Scientist: The target is an acyl carrier protein from Flavobacteriales, possibly one domain of it: MITIEAFIEKLEEEFEDIEKGTLHPDFDYRKIENWGSMHALIIIALVDTEFDISLSGSDLQNTQTINDLYKVIETKMKASD

The starting binder is an 80-residue minibinder: MDRRAAFRILRRLLRILQLNFGDEIEPIDENMDAEELARALQRIVRRLYRDSPRFREMFDDRLYRIVRDALEELREILSQ

Co-folded model of the target and the binder:
Amino acid sequence: MITIEAFIEKLEEEFEDIEKGTLHPDFDYRKIENWGSMHALIIIALVDTEFDISLSGSDLQNTQTINDLYKVIETKMKASD
Amino acid sequence: MDRRAAFRILRRLLRILQLNFGDEIEPIDENMDAEELARALQRIVRRLYRDSPRFREMFDDRLYRIVRDALEELREILSQ
Repeated sequence: MITIEAFIEKLEEEFEDIEKGTLHPDFDYRKIENWGSMHALIIIALVDTEFDISLSGSDLQNTQTINDLYKVIETKMKASD
Repeated sequence: MDRRAAFRILRRLLRILQLNFGDEIEPIDENMDAEELARALQRIVRRLYRDSPRFREMFDDRLYRIVRDALEELREILSQ
């Protein structure tokens, strides 16, 4: 499983409209300027391809920070072991 | 967002749909242009949500709406 720092780096690459270094583990990811359905799809797609994990709409609704999301991913990966 | 990034996102979604629902969708030509792919994915997602209990188990109403809205945004970008 890649590190949270590597995950953040990938998110910044996919989110073309933010500056490198903007995201950090305690960042509320919905505070991204112009947050919308595109950002949510990017997260879902990136998580599926990088971790083989399917996030639900509830997972996005019930997490606030990137660290919260990363922990949900860890939990789901452990459950599929 | 530029067209290259939009196309990359579409291909990721296509891969997710093929891996999980490949038995319920038609084959997609890899050489389809970006706008054609976006329209094809819109049709596929709409049909799966309407007709596939398996799809609705994986994609609840909230996630479906996110995907639907994002696909329309992607299609608009790619139509320019």

Where does it sit?

Colleague: Its first and fourth helices cover a hydrophobic, helical patch of the target, including Met38, Leu41, Ile42 and Ile44, bordered by the acidic Glu14, Glu16 and Asp48. All structures and outcomes here are computed, with no measurements behind them.

Scientist: Binder Glu73, in helix 4, only grazes target Met38. Does E73F make the association less stable?

Colleague: Yes, it is predicted to be less stable, so the starting design remains the current lead. The mutant has no reliable pose, leaving the cause unclear.

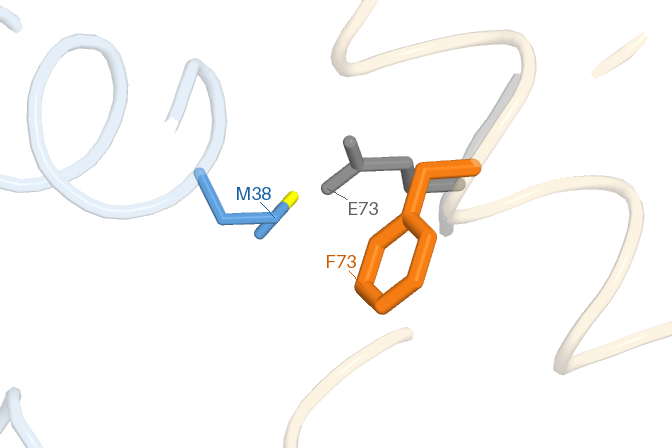
E73F beside target Met38, with the old side chain gray, the new one orange and target residues blue. In every panel, a dashed line is a polar contact in that particular model; the text goes by what most predictions agree on, which may be fewer bonds.

Scientist: On the same helix, Ala70 rests against target Ser37 and Leu41. Is A70L harmful or helpful?

Colleague: Very harmful, the prediction suggests, and it is dropped. The binder cannot be placed with confidence; leucine may be too large for the space alanine occupies.

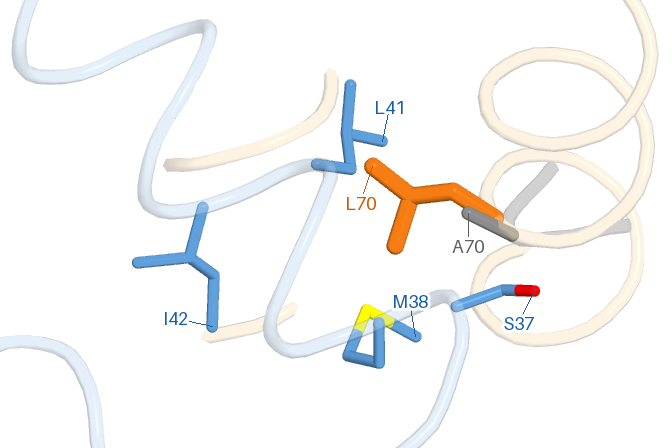
A70L laid onto the earlier pose, near target Ser37, Met38, Leu41 and Ile42.

Scientist: Binder Arg12, in helix 1, forms a salt bridge with target Glu14, touches Ala45 and hydrogen-bonds to Thr49. How does R12D+E73F, which also replaces the glutamate near target Met38, alter the interaction?

Colleague: The predicted interaction is greatly diminished, and neither mutation is kept. No trustworthy pose emerges. This is worse than E73F alone, plausibly because aspartate turns attraction to target Glu14 into repulsion.

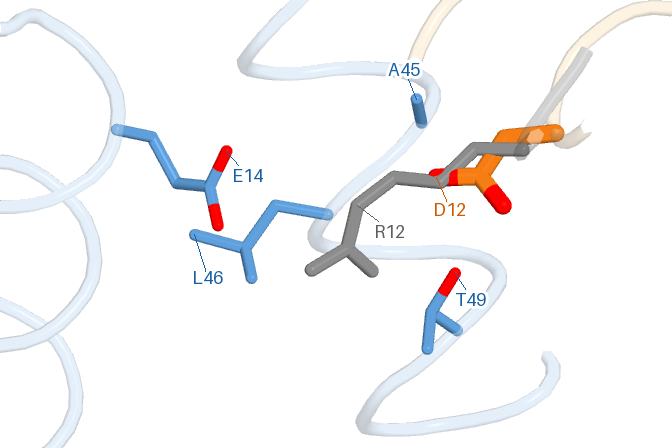
R12D with target Glu14, Ala45, Leu46 and Thr49.

Scientist: In binder helix 4, Ile66 contacts target Ala40, and Ile77 brushes target Met38. Does I66W+I77W destabilize the complex?

Colleague: No, modelled stability is about the same, and the current lead stays. Trp66 reaches target Ser37, Ala40 and Leu60, while Trp77 finds no lasting partner. Contacts appear around target Ser54, Ser56 and Ser58, but the binder's N-terminal end loses its contacts with target Glu16 and Met38, so gains and losses may cancel.

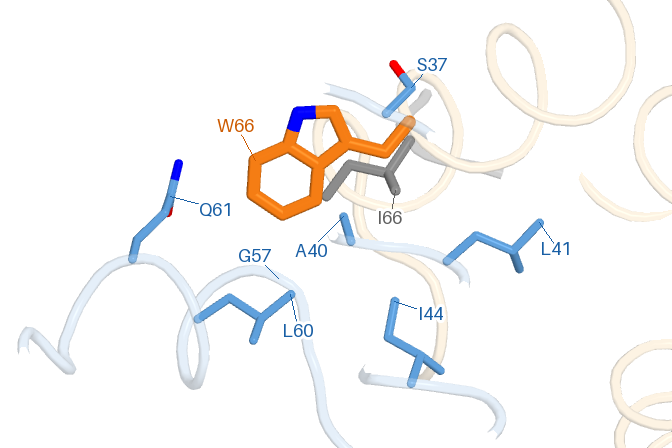
I66W among target residues including Ser37, Ala40 and Leu60.

Scientist: Binder Arg62, also in helix 4, lies against target Gly57 and Gln61. Does R62E hurt or help?

Colleague: It helps predicted binding, and this mutant becomes the current lead. Glu62 touches the same residues, so the contacts don't explain the gain.

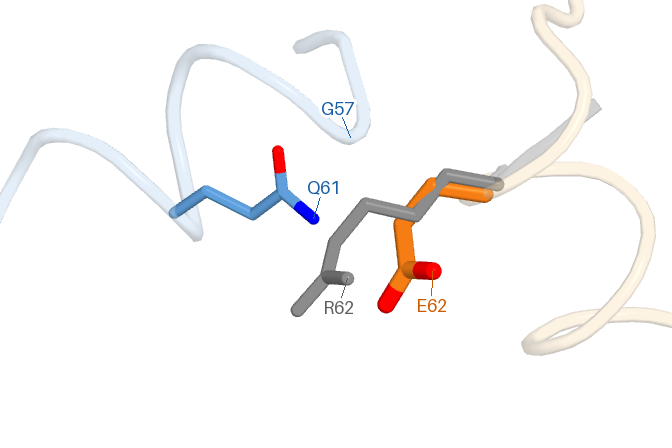
R62E with target Gly57 and Gln61.

Scientist: Asp2, in the binder's opening loop, is close to the like-charged target Glu16, while Leu19 in helix 1 has no consistent contact. What does D2S+L19K do to the interaction?

Colleague: The computed interaction is enhanced, and both mutations carry forward. Ser2 hydrogen-bonds to target Glu16 through backbone and side chain, and Lys19 forms salt bridges with target Asp48 and Asp52. Removing repulsion and adding attraction both suit this acidic rim, though their contributions can't be separated.

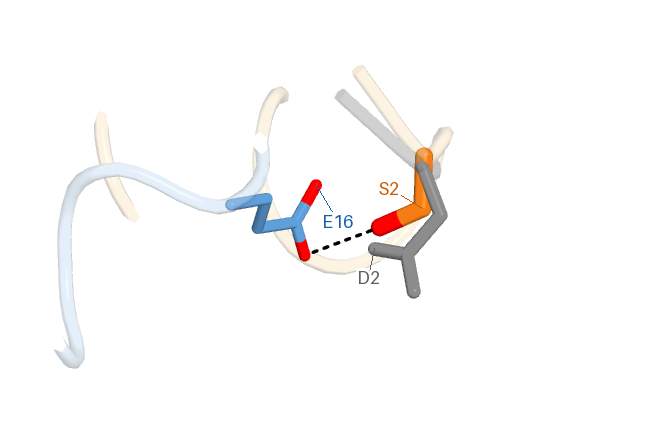
D2S beside target Glu16.

Scientist: Binder Arg12 now pairs with target Glu14 and leans on Ala45. Does R12H make the association less stable?

Colleague: Yes, predicted stability falls, so arginine stays. His12 touches target Ala45 and hydrogen-bonds to Thr49, but the salt bridge is gone. A shorter, mostly neutral side chain probably cannot replace arginine's reach and charge.

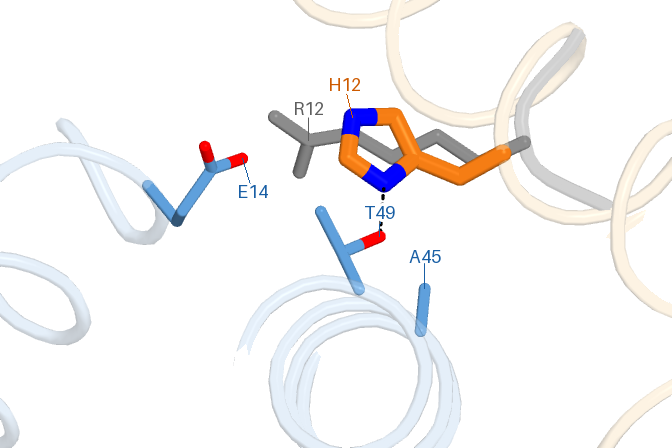
R12H with target Glu14, Ala45 and Thr49.

Scientist: Binder Arg15, in helix 1, has a salt bridge to target Asp48, and Ala70 still meets target Ser37 and Leu41. Is R15H+A70V harmful or helpful?

Colleague: Harmful, by the prediction, and the pair is set aside. His15 loses the bridge. Val70 adds target Met38, but binder Ile9 shifts from target Leu41 to Met38, and binder Leu63 leaves target Ile44. Crowding by valine would fit the A70L result, although the lost bridge could also matter.

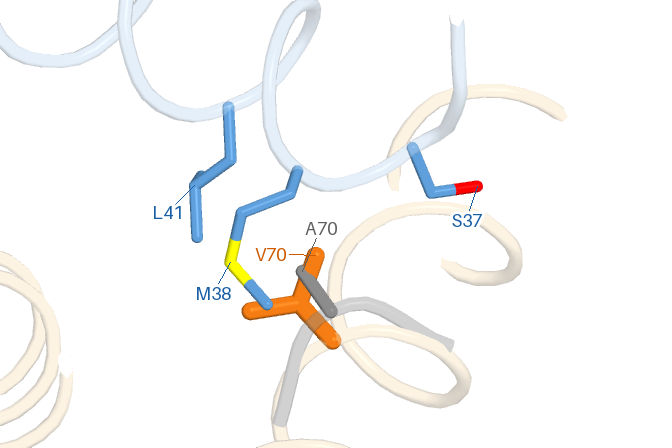
A70V with target Ser37, Met38 and Leu41.

Scientist: In the current lead, Ile9 in helix 1 sits on target Leu41 and Ile42, and Leu63 in helix 4 on target Ile44. How does I9L+L63K change the interaction?

Colleague: It is strongly enhanced in the prediction, making this the current lead. Leu9 keeps those contacts and adds target Met38. Lys63 still touches target Ile44, reaches Leu55, and hydrogen-bonds to Ser54 and the Leu55 backbone. Lysine seems suited to this boundary, offering a hydrocarbon stem to the patch and an amine to the loop. Binder Met1, Ile66 and Ala70 also gain hydrophobic contacts, but neither mutation can be credited alone.

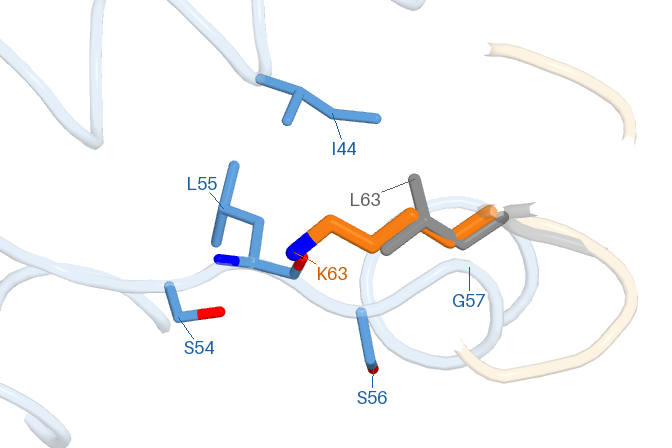
L63K with target Ile44 and the stretch from Ser54 to Gly57.

Scientist: Binder Arg39, in helix 2, makes no sustained target contact. Does R39E weaken the association?

Colleague: No, expected stability is about the same, and it isn't retained. Glu39 also lies away from the target, probably too far for the charge reversal to matter.

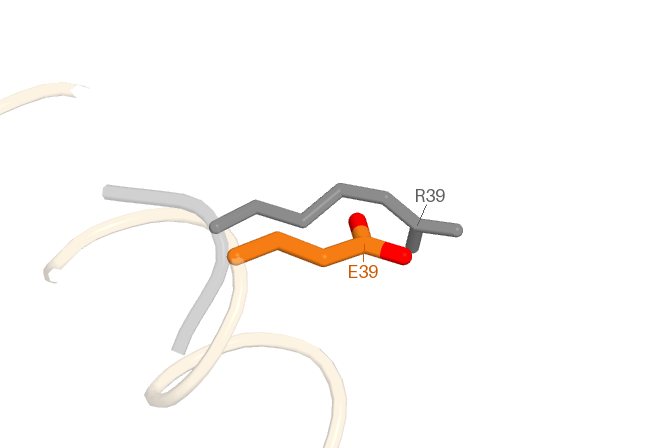
R39E, with no target residue near enough to draw.

Scientist: Binder Leu9 spans target Met38, Leu41 and Ile42. Is L9V harmful or helpful?

Colleague: Neither, apparently, in the prediction, so leucine stays. Val9 holds target Leu41 and Ile42, while target Met38 loses contact with binder positions 9, 70 and 73. A smaller hydrophobic residue seems sufficient, hinting that Lys63 mattered more in the earlier pair.

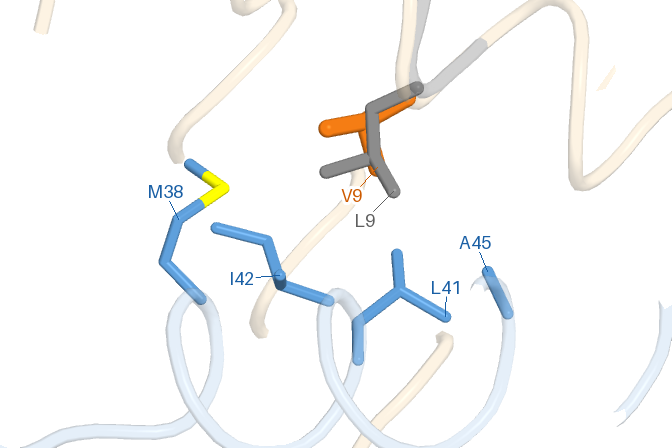
L9V with target Met38, Leu41, Ile42 and Ala45.

Scientist: In the current lead, Arg15 no longer has a steady partner. How does R15Q alter the interaction?

Colleague: It leaves the modelled interaction essentially unaltered and isn't adopted. Gln15 just skims target Thr49, and there was probably little to lose.

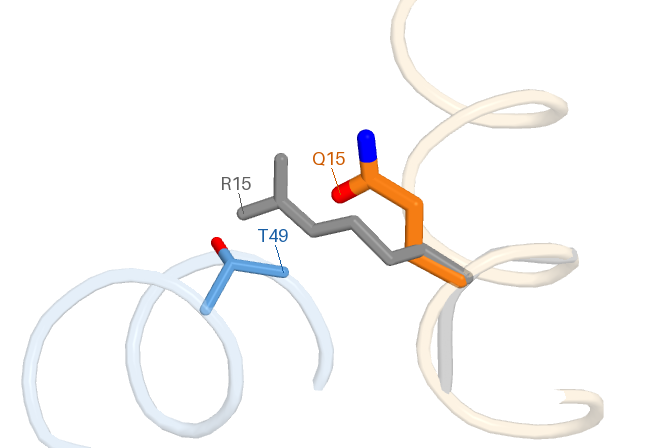
R15Q near target Thr49.

Scientist: Binder Met58, in helix 3, lightly touches target Asp48 and Ser54. Does M58S make the complex less stable?

Colleague: No, computed stability hardly moves, and the current lead stands. Ser58 grazes target Ser54, and binder Ala70 loses target Met38. Position 58 looks peripheral.

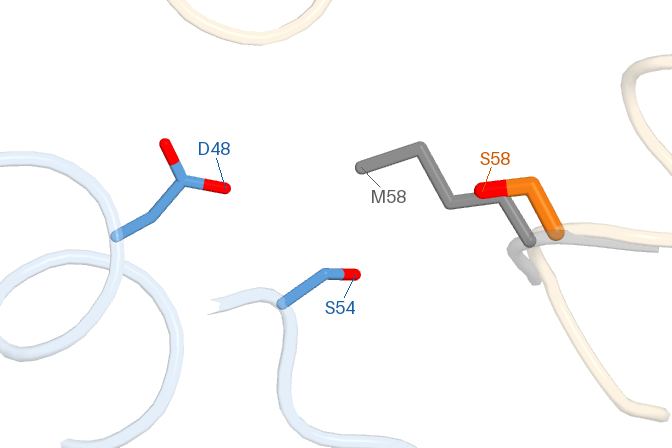
M58S with target Asp48 and Ser54.

Scientist: Binder Ala5, in helix 1, touches target Glu16, while Ala70 nestles against target Ser37, Met38 and Leu41. Does A5M+A70G help or harm?

Colleague: Neither, as predicted here, so both alanines remain. Met5 reaches target Glu14 as well as Glu16, while Gly70 barely meets alanine's former partners. Position 70 seems to tolerate shrinking better than growth, though Met5 could be masking a loss.

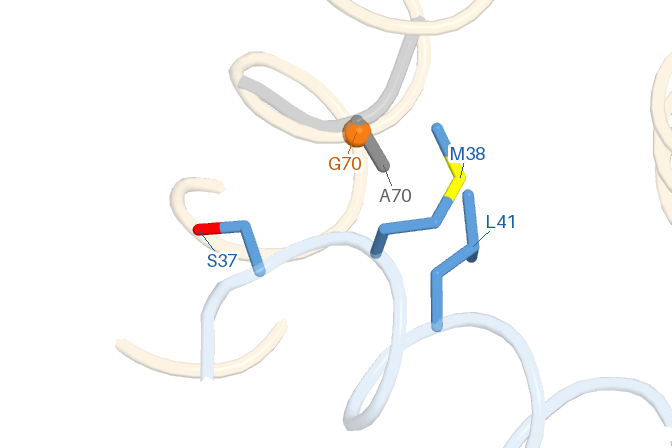
A70G with target Ser37, Met38 and Leu41.

Scientist: The binder's terminal Met1 lies on target Met38 and Ile42, and its Arg15 is still unengaged. What effect does M1K+R15H have?

Colleague: The predicted interaction is about unchanged, and neither is kept. Lys1 only brushes target Glu16, and His15 has no stable contact. Met1's packing therefore appears dispensable.

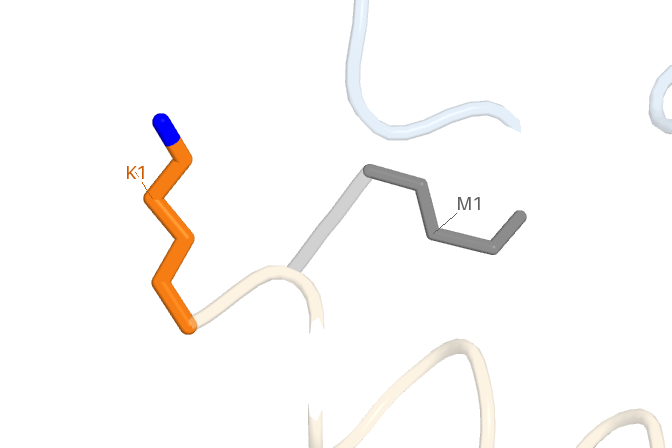
M1K with the old binder laid onto the new pose and no target residue close enough to draw.

Scientist: Binder Phe7, in helix 1, has no persistent contact with the target. Does F7R destabilize the association?

Colleague: No, predicted stability is much the same, and phenylalanine stays. Arg7 doesn't engage the target either, presumably because this position lies outside the interface.

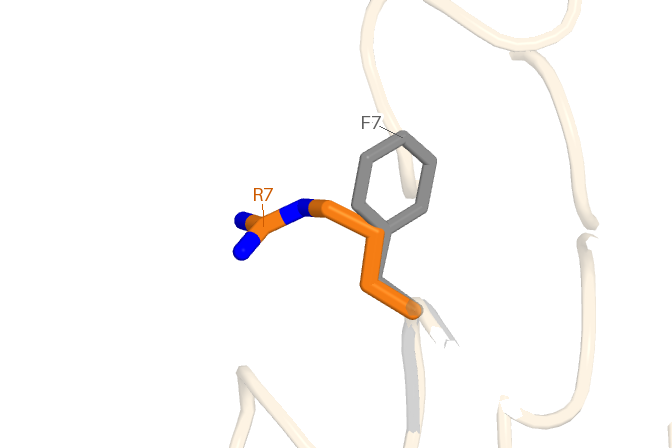
F7R, with no target residue within drawing range.

Scientist: Which design is best overall?

Colleague: The one carrying D2S+I9L+L19K+R62E+L63K, with a confidently modelled interface and far better predicted binding than the start: MSRRAAFRLLRRLLRILQKNFGDEIEPIDENMDAEELARALQRIVRRLYRDSPRFREMFDDEKYRIVRDALEELREILSQ

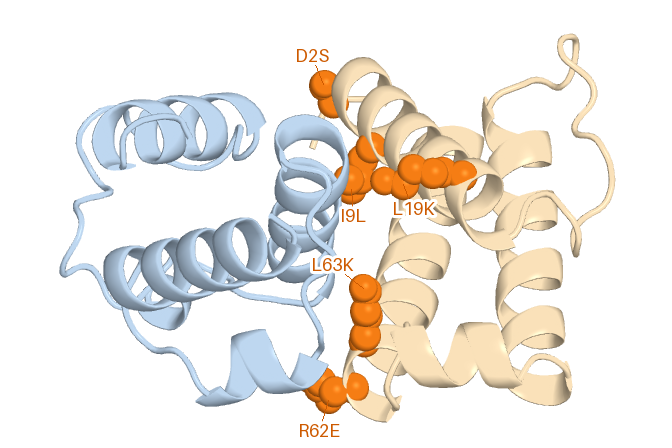
The final complex, with the target pale blue, the binder pale orange and side chains that differ from the start as orange spheres.

Scientist: So what does this target want from a binder?

Colleague: The predictions favor a hydrophobic center, with binder Leu9, Ile66, Ala70 and Leu74 covering the target's patch from Met38 to Ile44. Position 9 accepts leucine or valine, whereas position 70 seems best kept small.

Around that center, they favor partners for the target's acids: binder Arg8 and Arg12 toward Glu14, Lys19 toward Asp48 and Asp52, and a neutral hydrogen-bond donor such as Ser2 toward Glu16. They also favor binder Lys63 reaching the target's Ser54 and Leu55, and glutamate over arginine at binder position 62, for unclear reasons. Support for Ser2, Lys19 and Lys63 comes from paired mutations.

The changes to avoid in the binder are bulk at position 70, phenylalanine at 73, and loss of the long, positive side chain at 12.